# Variants of a minibinder against a GIY-YIG nuclease family protein

The target was a GIY-YIG nuclease family protein from Flavobacteriales.

Target sequence: MYKELKKIKVKNQFSFSIDDSLEEVCNAPENGSGIFLVYAVDGEEKELIMLGSTGTIQNDGTLKSKNGGLFDKIVNGHQFAKTGRKYSWPAQMKLENIARLEVYWYETFNDKNKVIPTFLEGQILQNYLDENARLPRWNVAF

Starting binder sequence: SDMARFKRIRARVVAAVNEDPDLLTDKKVAFSVQSLLVELVVAEDLHEKIKDDEKFIDDYEETKERIKEAKAKLKVKIKELRPKLAAERKRRQ

Computed backbone of the complex, before any changes:
Amino acid sequence: MYKELKKIKVKNQFSFSIDDSLEEVCNAPENGSGIFLVYAVDGEEKELIMLGSTGTIQNDGTLKSKNGGLFDKIVNGHQFAKTGRKYSWPAQMKLENIARLEVYWYETFNDKNKVIPTFLEGQILQNYLDENARLPRWNVAF
Amino acid sequence: SDMARFKRIRARVVAAVNEDPDLLTDKKVAFSVQSLLVELVVAEDLHEKIKDDEKFIDDYEETKERIKEAKAKLKVKIKELRPKLAAERKRRQ
């Protein structure tokens, strides 16, 4: 686990297999903002393949939440094509022979923690870049 | 056939994503092929799921056009991709 995540209080995880409904298995908050980490799982091996985030901090220091929060970002956010992850993740997993994902989400800006989502996302992506000389393979750019 | 060619390119893109990420780093064309393959799979999956459901007849007709468009675009991208992949293999030897 990345050390920057240890301080985040509101967090959980879920698994997603090709035949699951992403809407049914995703336990991320609909009113919370933060980041999520996606791992491709092969037996005991886990590969971090993506980071994502939602929620922005306004000039006055307040959070501007997107409708549906982390839940909507994970389930309906577009990736790989002009369609939501509830459709594009199963398709991409078929193309790559990935049987299962593990998704870890962290609500980074609330009454318990005041961490800008993109800042924490950037810290973890920087650590990954330093170690691997690239971004996670599902991250096109940052 | 066009379908057999799609399957070969699909396998090569998937292998590149899984086994040789350096093959992908110089491939704006390869990323566009990946996106079109995802669109094709999504449209085909939806097409099969709703093909006999009268509630979704307009959506069903739309999936036909999505599949047709993705296949046409893939044909163009496959033609562009083949010589670039061949050149890249030579450069790495």
């Amino acid at each position: 686990m990345y050390k920057e995540l240890k301080k985040i209080k509101v967090k959980n995880q879920f698994s997603f297999s090709i035949d699951d409904s992403l809407e049914e298995v995703c336990n991320a908050p609909e009113n919370g903002s933060g980041i999520f980490l996606v791992y491709a799982v092969d037996g005991e091996e886990k590969e971090l393949i993506m980071l994502g985030s939602t929620g922005t901090i306004q000039n006055d220091g307040t959070l501007k939440s997107k409708n549906g929060g982390l839940f909507d970002k994970i389930v309906n956010g577009h990736q790989f094509a002009k369609t939501g992850r509830k459709y594009s993740w199963p398709a991409q997993m078929k193309l790559e022979n990935i049987a299962r994902l593990e998704v870890y989400w962290y609500e980074t800006f609330n009454d318990k923690n005041k961490v800008i989502p993109t800042f924490l996302e950037g810290q973890i992506l920087q650590n990954y870049l330093d170690e691997n000389a690239r971004l996670p393979r599902w991250n096109v750019a940052f | 056939s066009d379908m057999a060619r799609f399957k070969r390119i699909r396998a090569r893109v998937v292998a590149a994503v899984n086994e040789d990420p350096d093959l992908l780093t110089d491939k704006k064309v390869a990323f566009s092929v990946q996106s079109l393959l995802v669109e094709l799979v999504v449209a085909e999956d939806l097409h099969e799921k709703i093909k006999d459901d009268e509630k979704f007849i307009d959506d069903y007709e739309e999936t036909k056009e999505r599949i047709k468009e993705a296949k046409a675009k893939l044909k163009v991208k496959i033609k562009e991709l083949r010589p670039k992949l061949a050149a890249e293999r030579k450069r790495r030897q």

All structures and changes in binding described here were predicted by a model, not measured.

## V41E

Binder V41, in helix 3, lay against target A91 and L95. With glutamate in its place, the design ranked lower than the starting sequence, which remained the parent. The model could not place the mutant on the target with confidence. A likely reason was the cost of burying a charge against two nonpolar side chains.

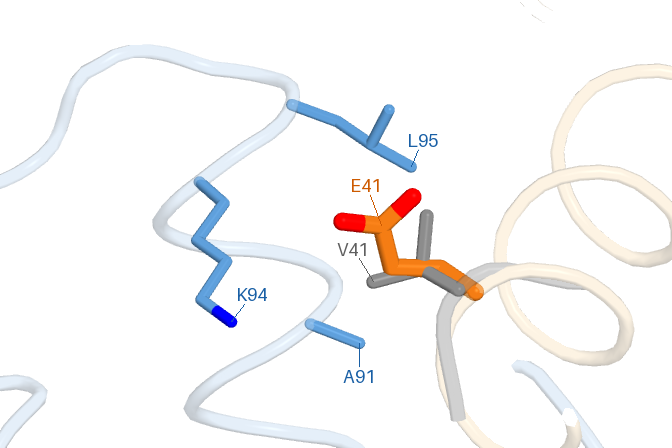
V41E beside target A91, K94 and L95, with the old side chain gray, the new one orange and target residues blue. These views use one predicted model apiece and draw its polar contacts as dashes; the discussion ignores those that don't recur across predictions.

## V42F

The neighboring binder residue, V42, touched target Y87. Changing it to phenylalanine was expected to hurt, and valine was retained. No reliable complex emerged, so the explanation remained tentative: the ring may have been too large for the space beside the tyrosine.

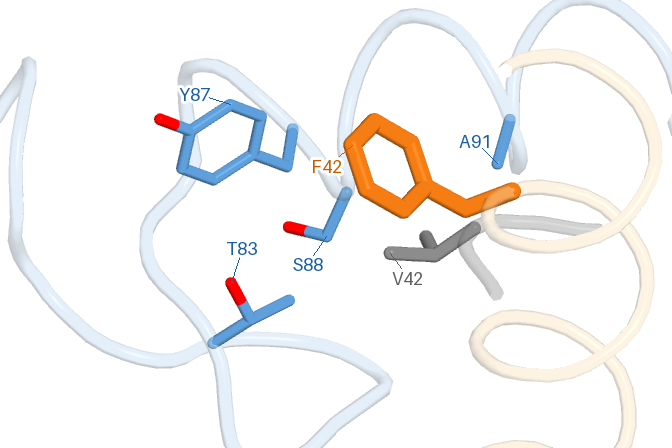
V42F with target T83, Y87, S88 and A91.

## A15D

A15, in binder helix 1, had no consistent contact with the target. The aspartate design was predicted to bind more tightly and became the parent. D15 made no lasting contact either, so the contacts did not explain the gain.

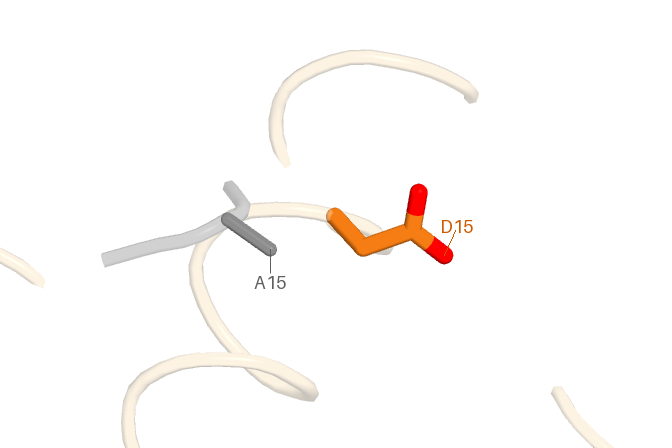
A15D, with the old binder laid onto the new pose and no target residue close enough to draw.

## E39L

Binder E39, in helix 3, only grazed A81 in a target loop. When it became leucine, computed binding went up sharply, and the mutation was carried forward with A15D.

L39 settled against target A81, as did binder S35. Binder L46 met target Y87, and binder V38 exchanged target S88 for L95. Meanwhile, binder K7 left target L95, and binder R10 lost a salt bridge to target E96. Leucine probably suited the alanine's methyl group better than a carboxylate, which must give up favorable hydration to pack closely.

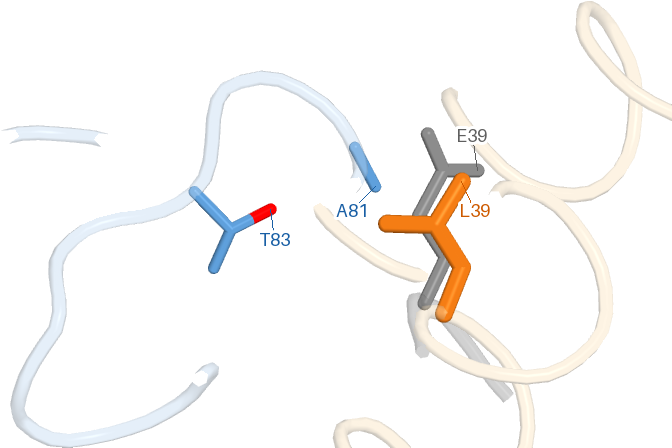
E39L with target A81 and T83.

## V41M

In this parent, binder V41 contacted target A91, K94 and L95. Methionine here ranked far lower and was not kept. It reached the same residues, although binder V38 lost contact with target L95. Since both glutamate and methionine ranked below valine, the site appeared to favor a side chain that was compact as well as nonpolar.

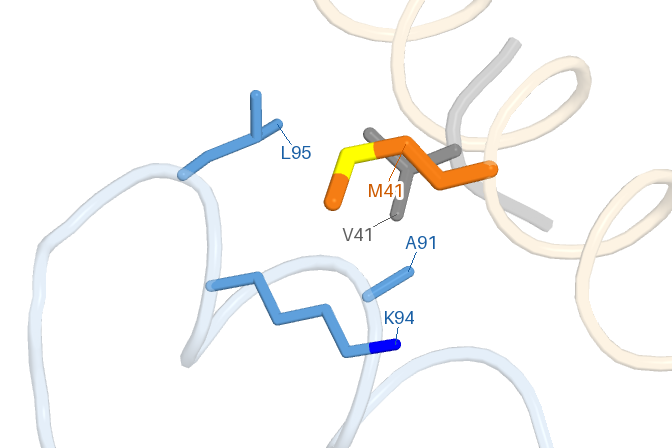
V41M with target A91, K94 and L95.

## L37M

Binder L37, in helix 3, rested on target L95. Mutation to methionine left computed binding about the same, and the parent kept leucine. M37 maintained the contact, suggesting that a flexible nonpolar chain of similar volume could do the same job.

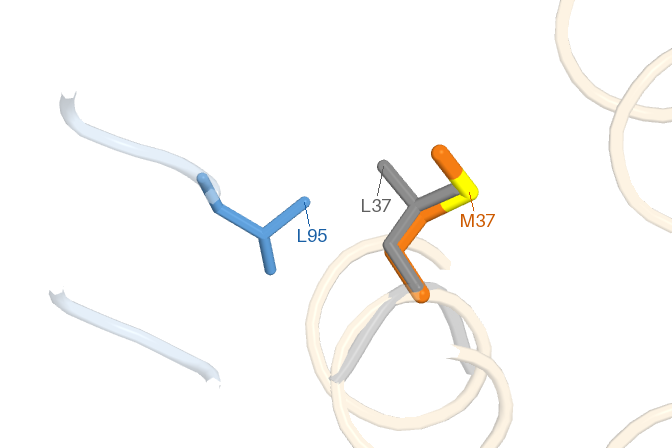
L37M beside target L95.

## F56Y

From binder helix 4, F56 packed against target Y87. The tyrosine design ranked about level with the parent and was not adopted. Y56 still met the target tyrosine, while binder V38 lost target L95. The preserved aromatic ring probably supplied the packing, with little net effect from the added hydroxyl.

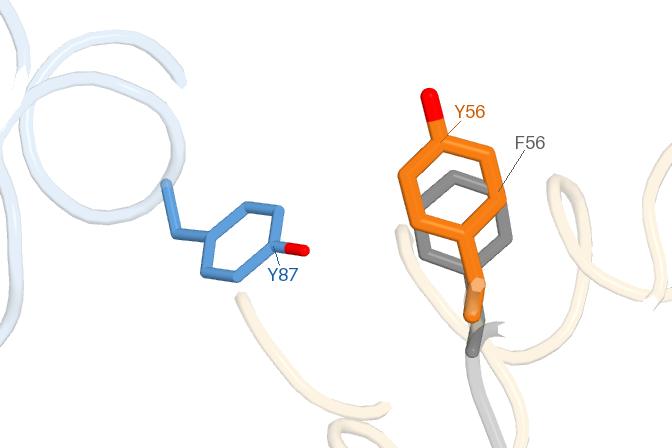
F56Y beside target Y87.

## R66W

Binder R66, in helix 4, formed hydrogen bonds to target T83 and the backbone of target A81 and K82. With tryptophan there, the design was predicted to bind much more weakly and was set aside.

W66 found no stable partner. Binder F56 and D59 lost their contacts with target Y87, and binder V38 shifted from target L95 to S88. Binder R5 reached target Y87 but also approached the like charge of target K86. The rigid indole may have fitted poorly beside the loop and disturbed the wider interface.

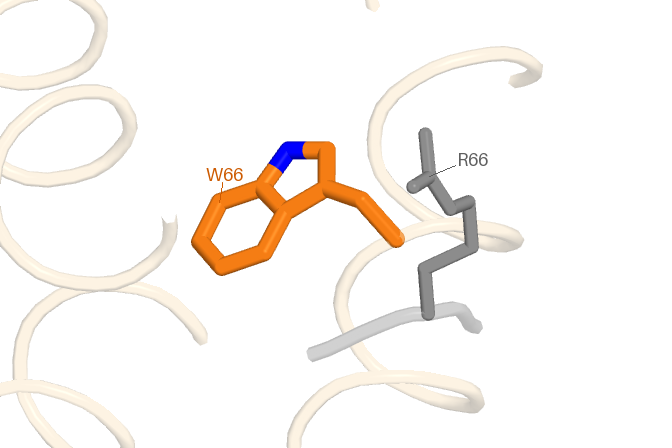
R66W, with the old binder overlaid on the new pose and no target residue near enough to show.

## V42Y

Binder V42, still in contact with target Y87, was changed to tyrosine. Computed binding fell steeply, so the parent stood.

Y42 touched target T83 as well as Y87, and binder Q34 gained target F80. However, binder L46 and F56 both lost target Y87, and binder V38 lost target L95. Together with V42F, this suggested that an aromatic ring here crowded a site better filled by valine.

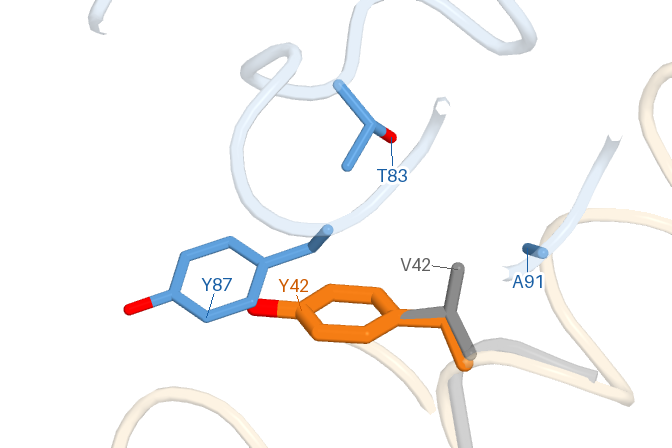
V42Y with target T83, Y87 and A91.

## L37F

Phenylalanine replaced binder L37, which lay against target L95. By the model, this design was much less likely to bind, and it was dropped. Its position on the target was too uncertain to assign contacts. A broad, rigid ring may have been unable to fit where leucine and methionine could.

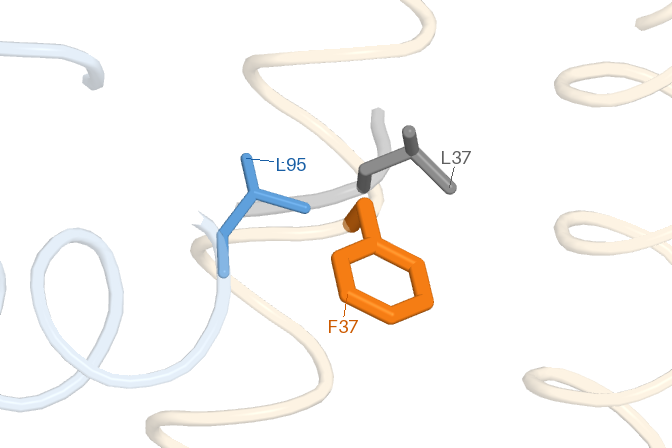
L37F beside target L95.

## R5I

R5, in binder helix 1, had no regular partner on the target. The isoleucine design ranked far below the parent, and arginine stayed.

I5 packed against target Y87, and binder D2 formed a hydrogen bond to it. That tyrosine lost its packing with binder F56 and its hydrogen bond with binder D59, while binder V38 lost target L95. Helix 1 seemed to have engaged the tyrosine at the expense of more useful contacts from helix 4.

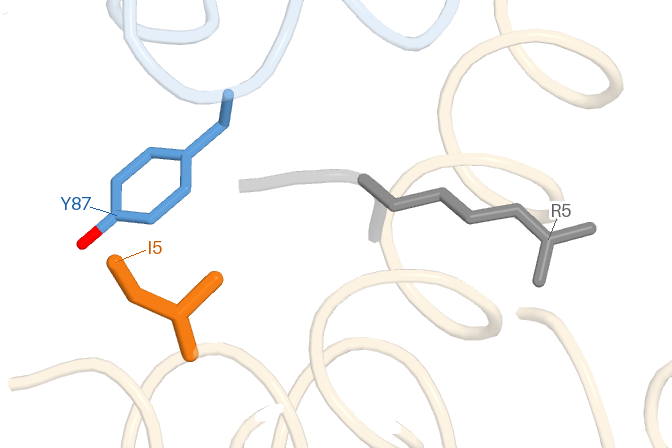
R5I near target Y87, with the old binder laid onto the new pose.

## R66V

Binder R66, hydrogen-bonded to target A81, K82 and T83, was shortened to valine. This design was predicted to bind more tightly and became the parent, carrying A15D+E39L+R66V.

V66 only brushed target K82. Binder F31 now packed against target F80, binder S35 formed a hydrogen bond to that residue's backbone, and binder V38 regained target S88. Binder L37 and V38 lost target L95, and V38 also lost target A81. A small side chain may have let helix 3 settle against the loop in a way that arginine and tryptophan did not, outweighing the lost hydrogen bonds.

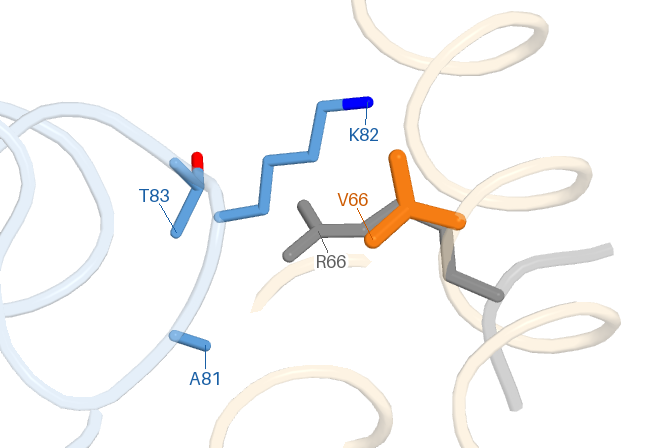
R66V with target A81, K82 and T83.

## F56I

Binder F56, whose ring lay on target Y87, was mutated to isoleucine. The change was expected to hurt considerably and was not retained. I56 scarcely reached the tyrosine, and binder K55 came near the like charge of target K86. Given the tolerance for F56Y, the position probably needed the reach and flat face of an aromatic ring.

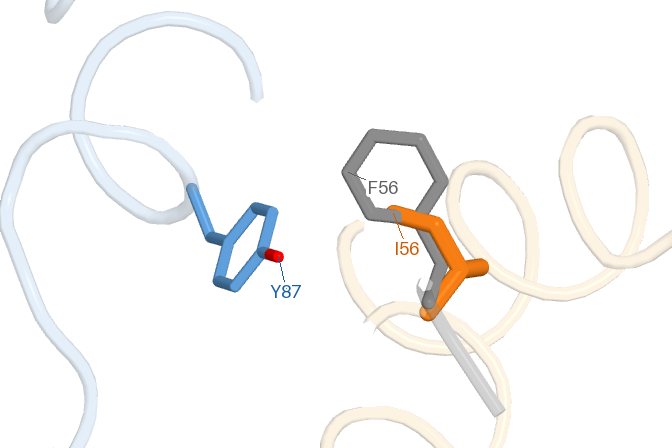
F56I beside target Y87.

## Q34M

In the parent, Q34 of binder helix 3 made a hydrogen bond to target Q92. Methionine sent computed binding far down, and glutamine was kept. M34 had no persistent contact. Binder F31 lost target F80 and binder F56 lost target Y87, although binder V38 gained target A81. The glutamine amide may have helped align the binder through a bond that methionine could not replace.

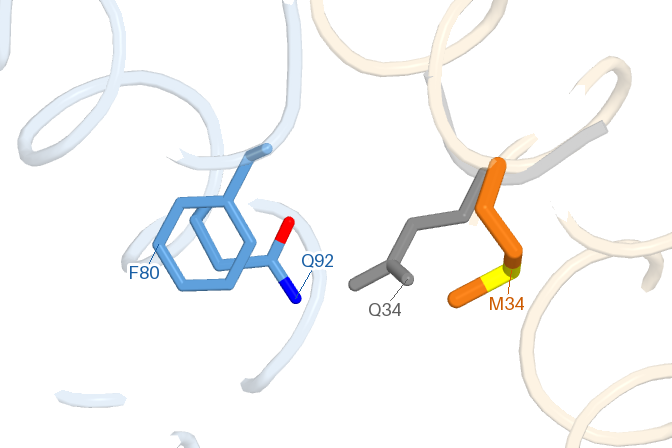
Q34M with target F80 and Q92.

## F31A

Binder F31, in helix 3, leaned on target F80. Trimming it to alanine made little difference to the ranking, and the parent was unchanged. A31 no longer held the contact, which suggested that this pairing of rings contributed little.

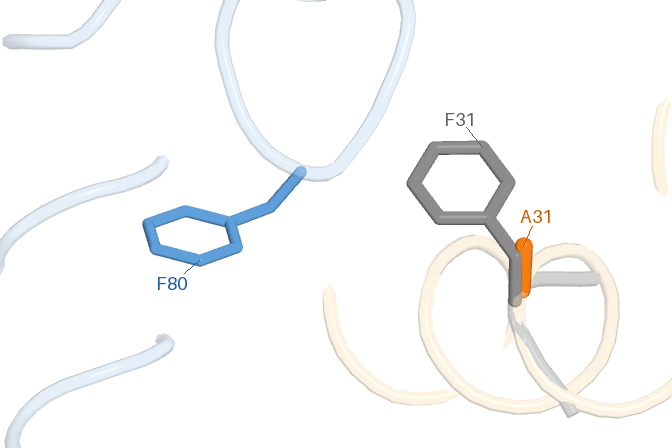
F31A beside target F80.

## K71I

K71, in binder helix 4, made no sustained contact with the target. With isoleucine there, predicted binding was essentially unchanged, and lysine was retained. I71 also stayed off the interface, which probably explained why removing the charge mattered little.

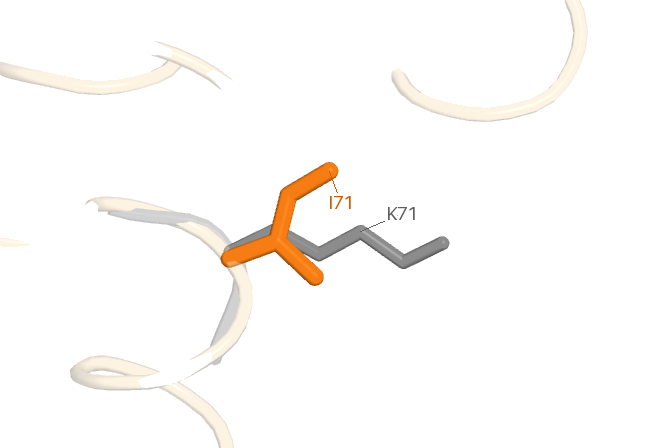
K71I, with no target residue close enough to draw.

## L39F

Binder L39 sat against target A81 and T83. The phenylalanine design was predicted to bind far more weakly and did not replace the parent.

F39 kept those contacts and added target K82, while binder V38 gained target A81 and binder V41 gained target K94. Yet target F80 lost its backbone hydrogen bond with binder S35 and its packing with binder V38, and binder F56 left target Y87. The site seemed to favor a nonpolar side chain only up to a size that left neighboring contacts intact.

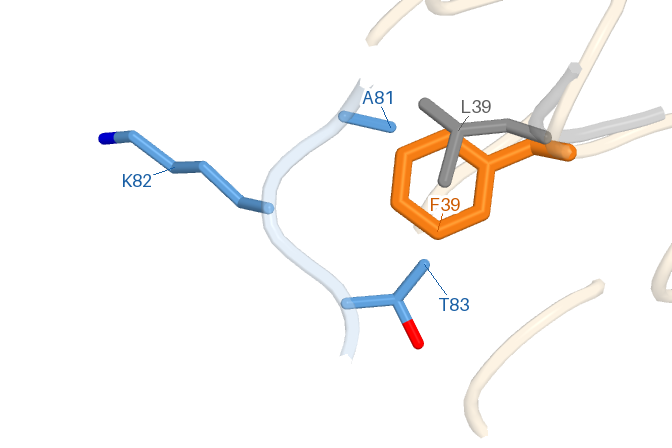
L39F with target A81, K82 and T83.

## A15D+E39L+R66V

The best design overall carried A15D+E39L+R66V. It ranked far higher than the starting binder, and its interface was predicted with confidence.

Final binder sequence: SDMARFKRIRARVVDAVNEDPDLLTDKKVAFSVQSLLVLLVVAEDLHEKIKDDEKFIDDYEETKEVIKEAKAKLKVKIKELRPKLAAERKRRQ

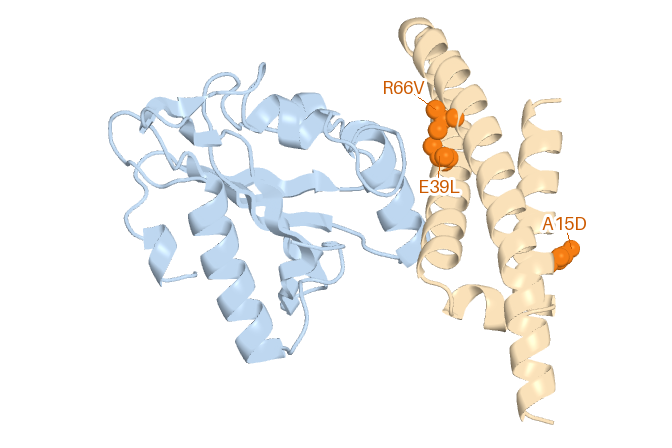
The final complex, with the target pale blue, the binder pale orange and the side chains changed by A15D+E39L+R66V as orange spheres.

The predictions favored an interface carried by binder helix 3, with small or medium aliphatic side chains at its center. Binder V38 covered target F80 and S88, L39 met target A81 and T83, V41 met target A91 and L95, and V42 and L46 shared target Y87. Polar binder residues flanked this patch: Q34 formed a hydrogen bond to target Q92, S35 another to the backbone of target F80, and D45 a salt bridge to target K94.

On binder helix 4, the model favored an aromatic residue at 56 against target Y87, and compact valine at 66. Binder D59 also bonded to that tyrosine, and binder E69 paired with target K82, though neither was varied. Elsewhere on the binder, aspartate was preferred at 15 for no evident reason, while L37M, F31A and K71I were tolerated.

The binder changes to avoid, by these predictions, were aromatic rings at 37, 39, 42 or 66, glutamate at 39 or 41, methionine at 34 or 41, and isoleucine at 5 or 56. The favored side chains fitted their own sites while leaving neighboring contacts with target F80 and Y87 in place.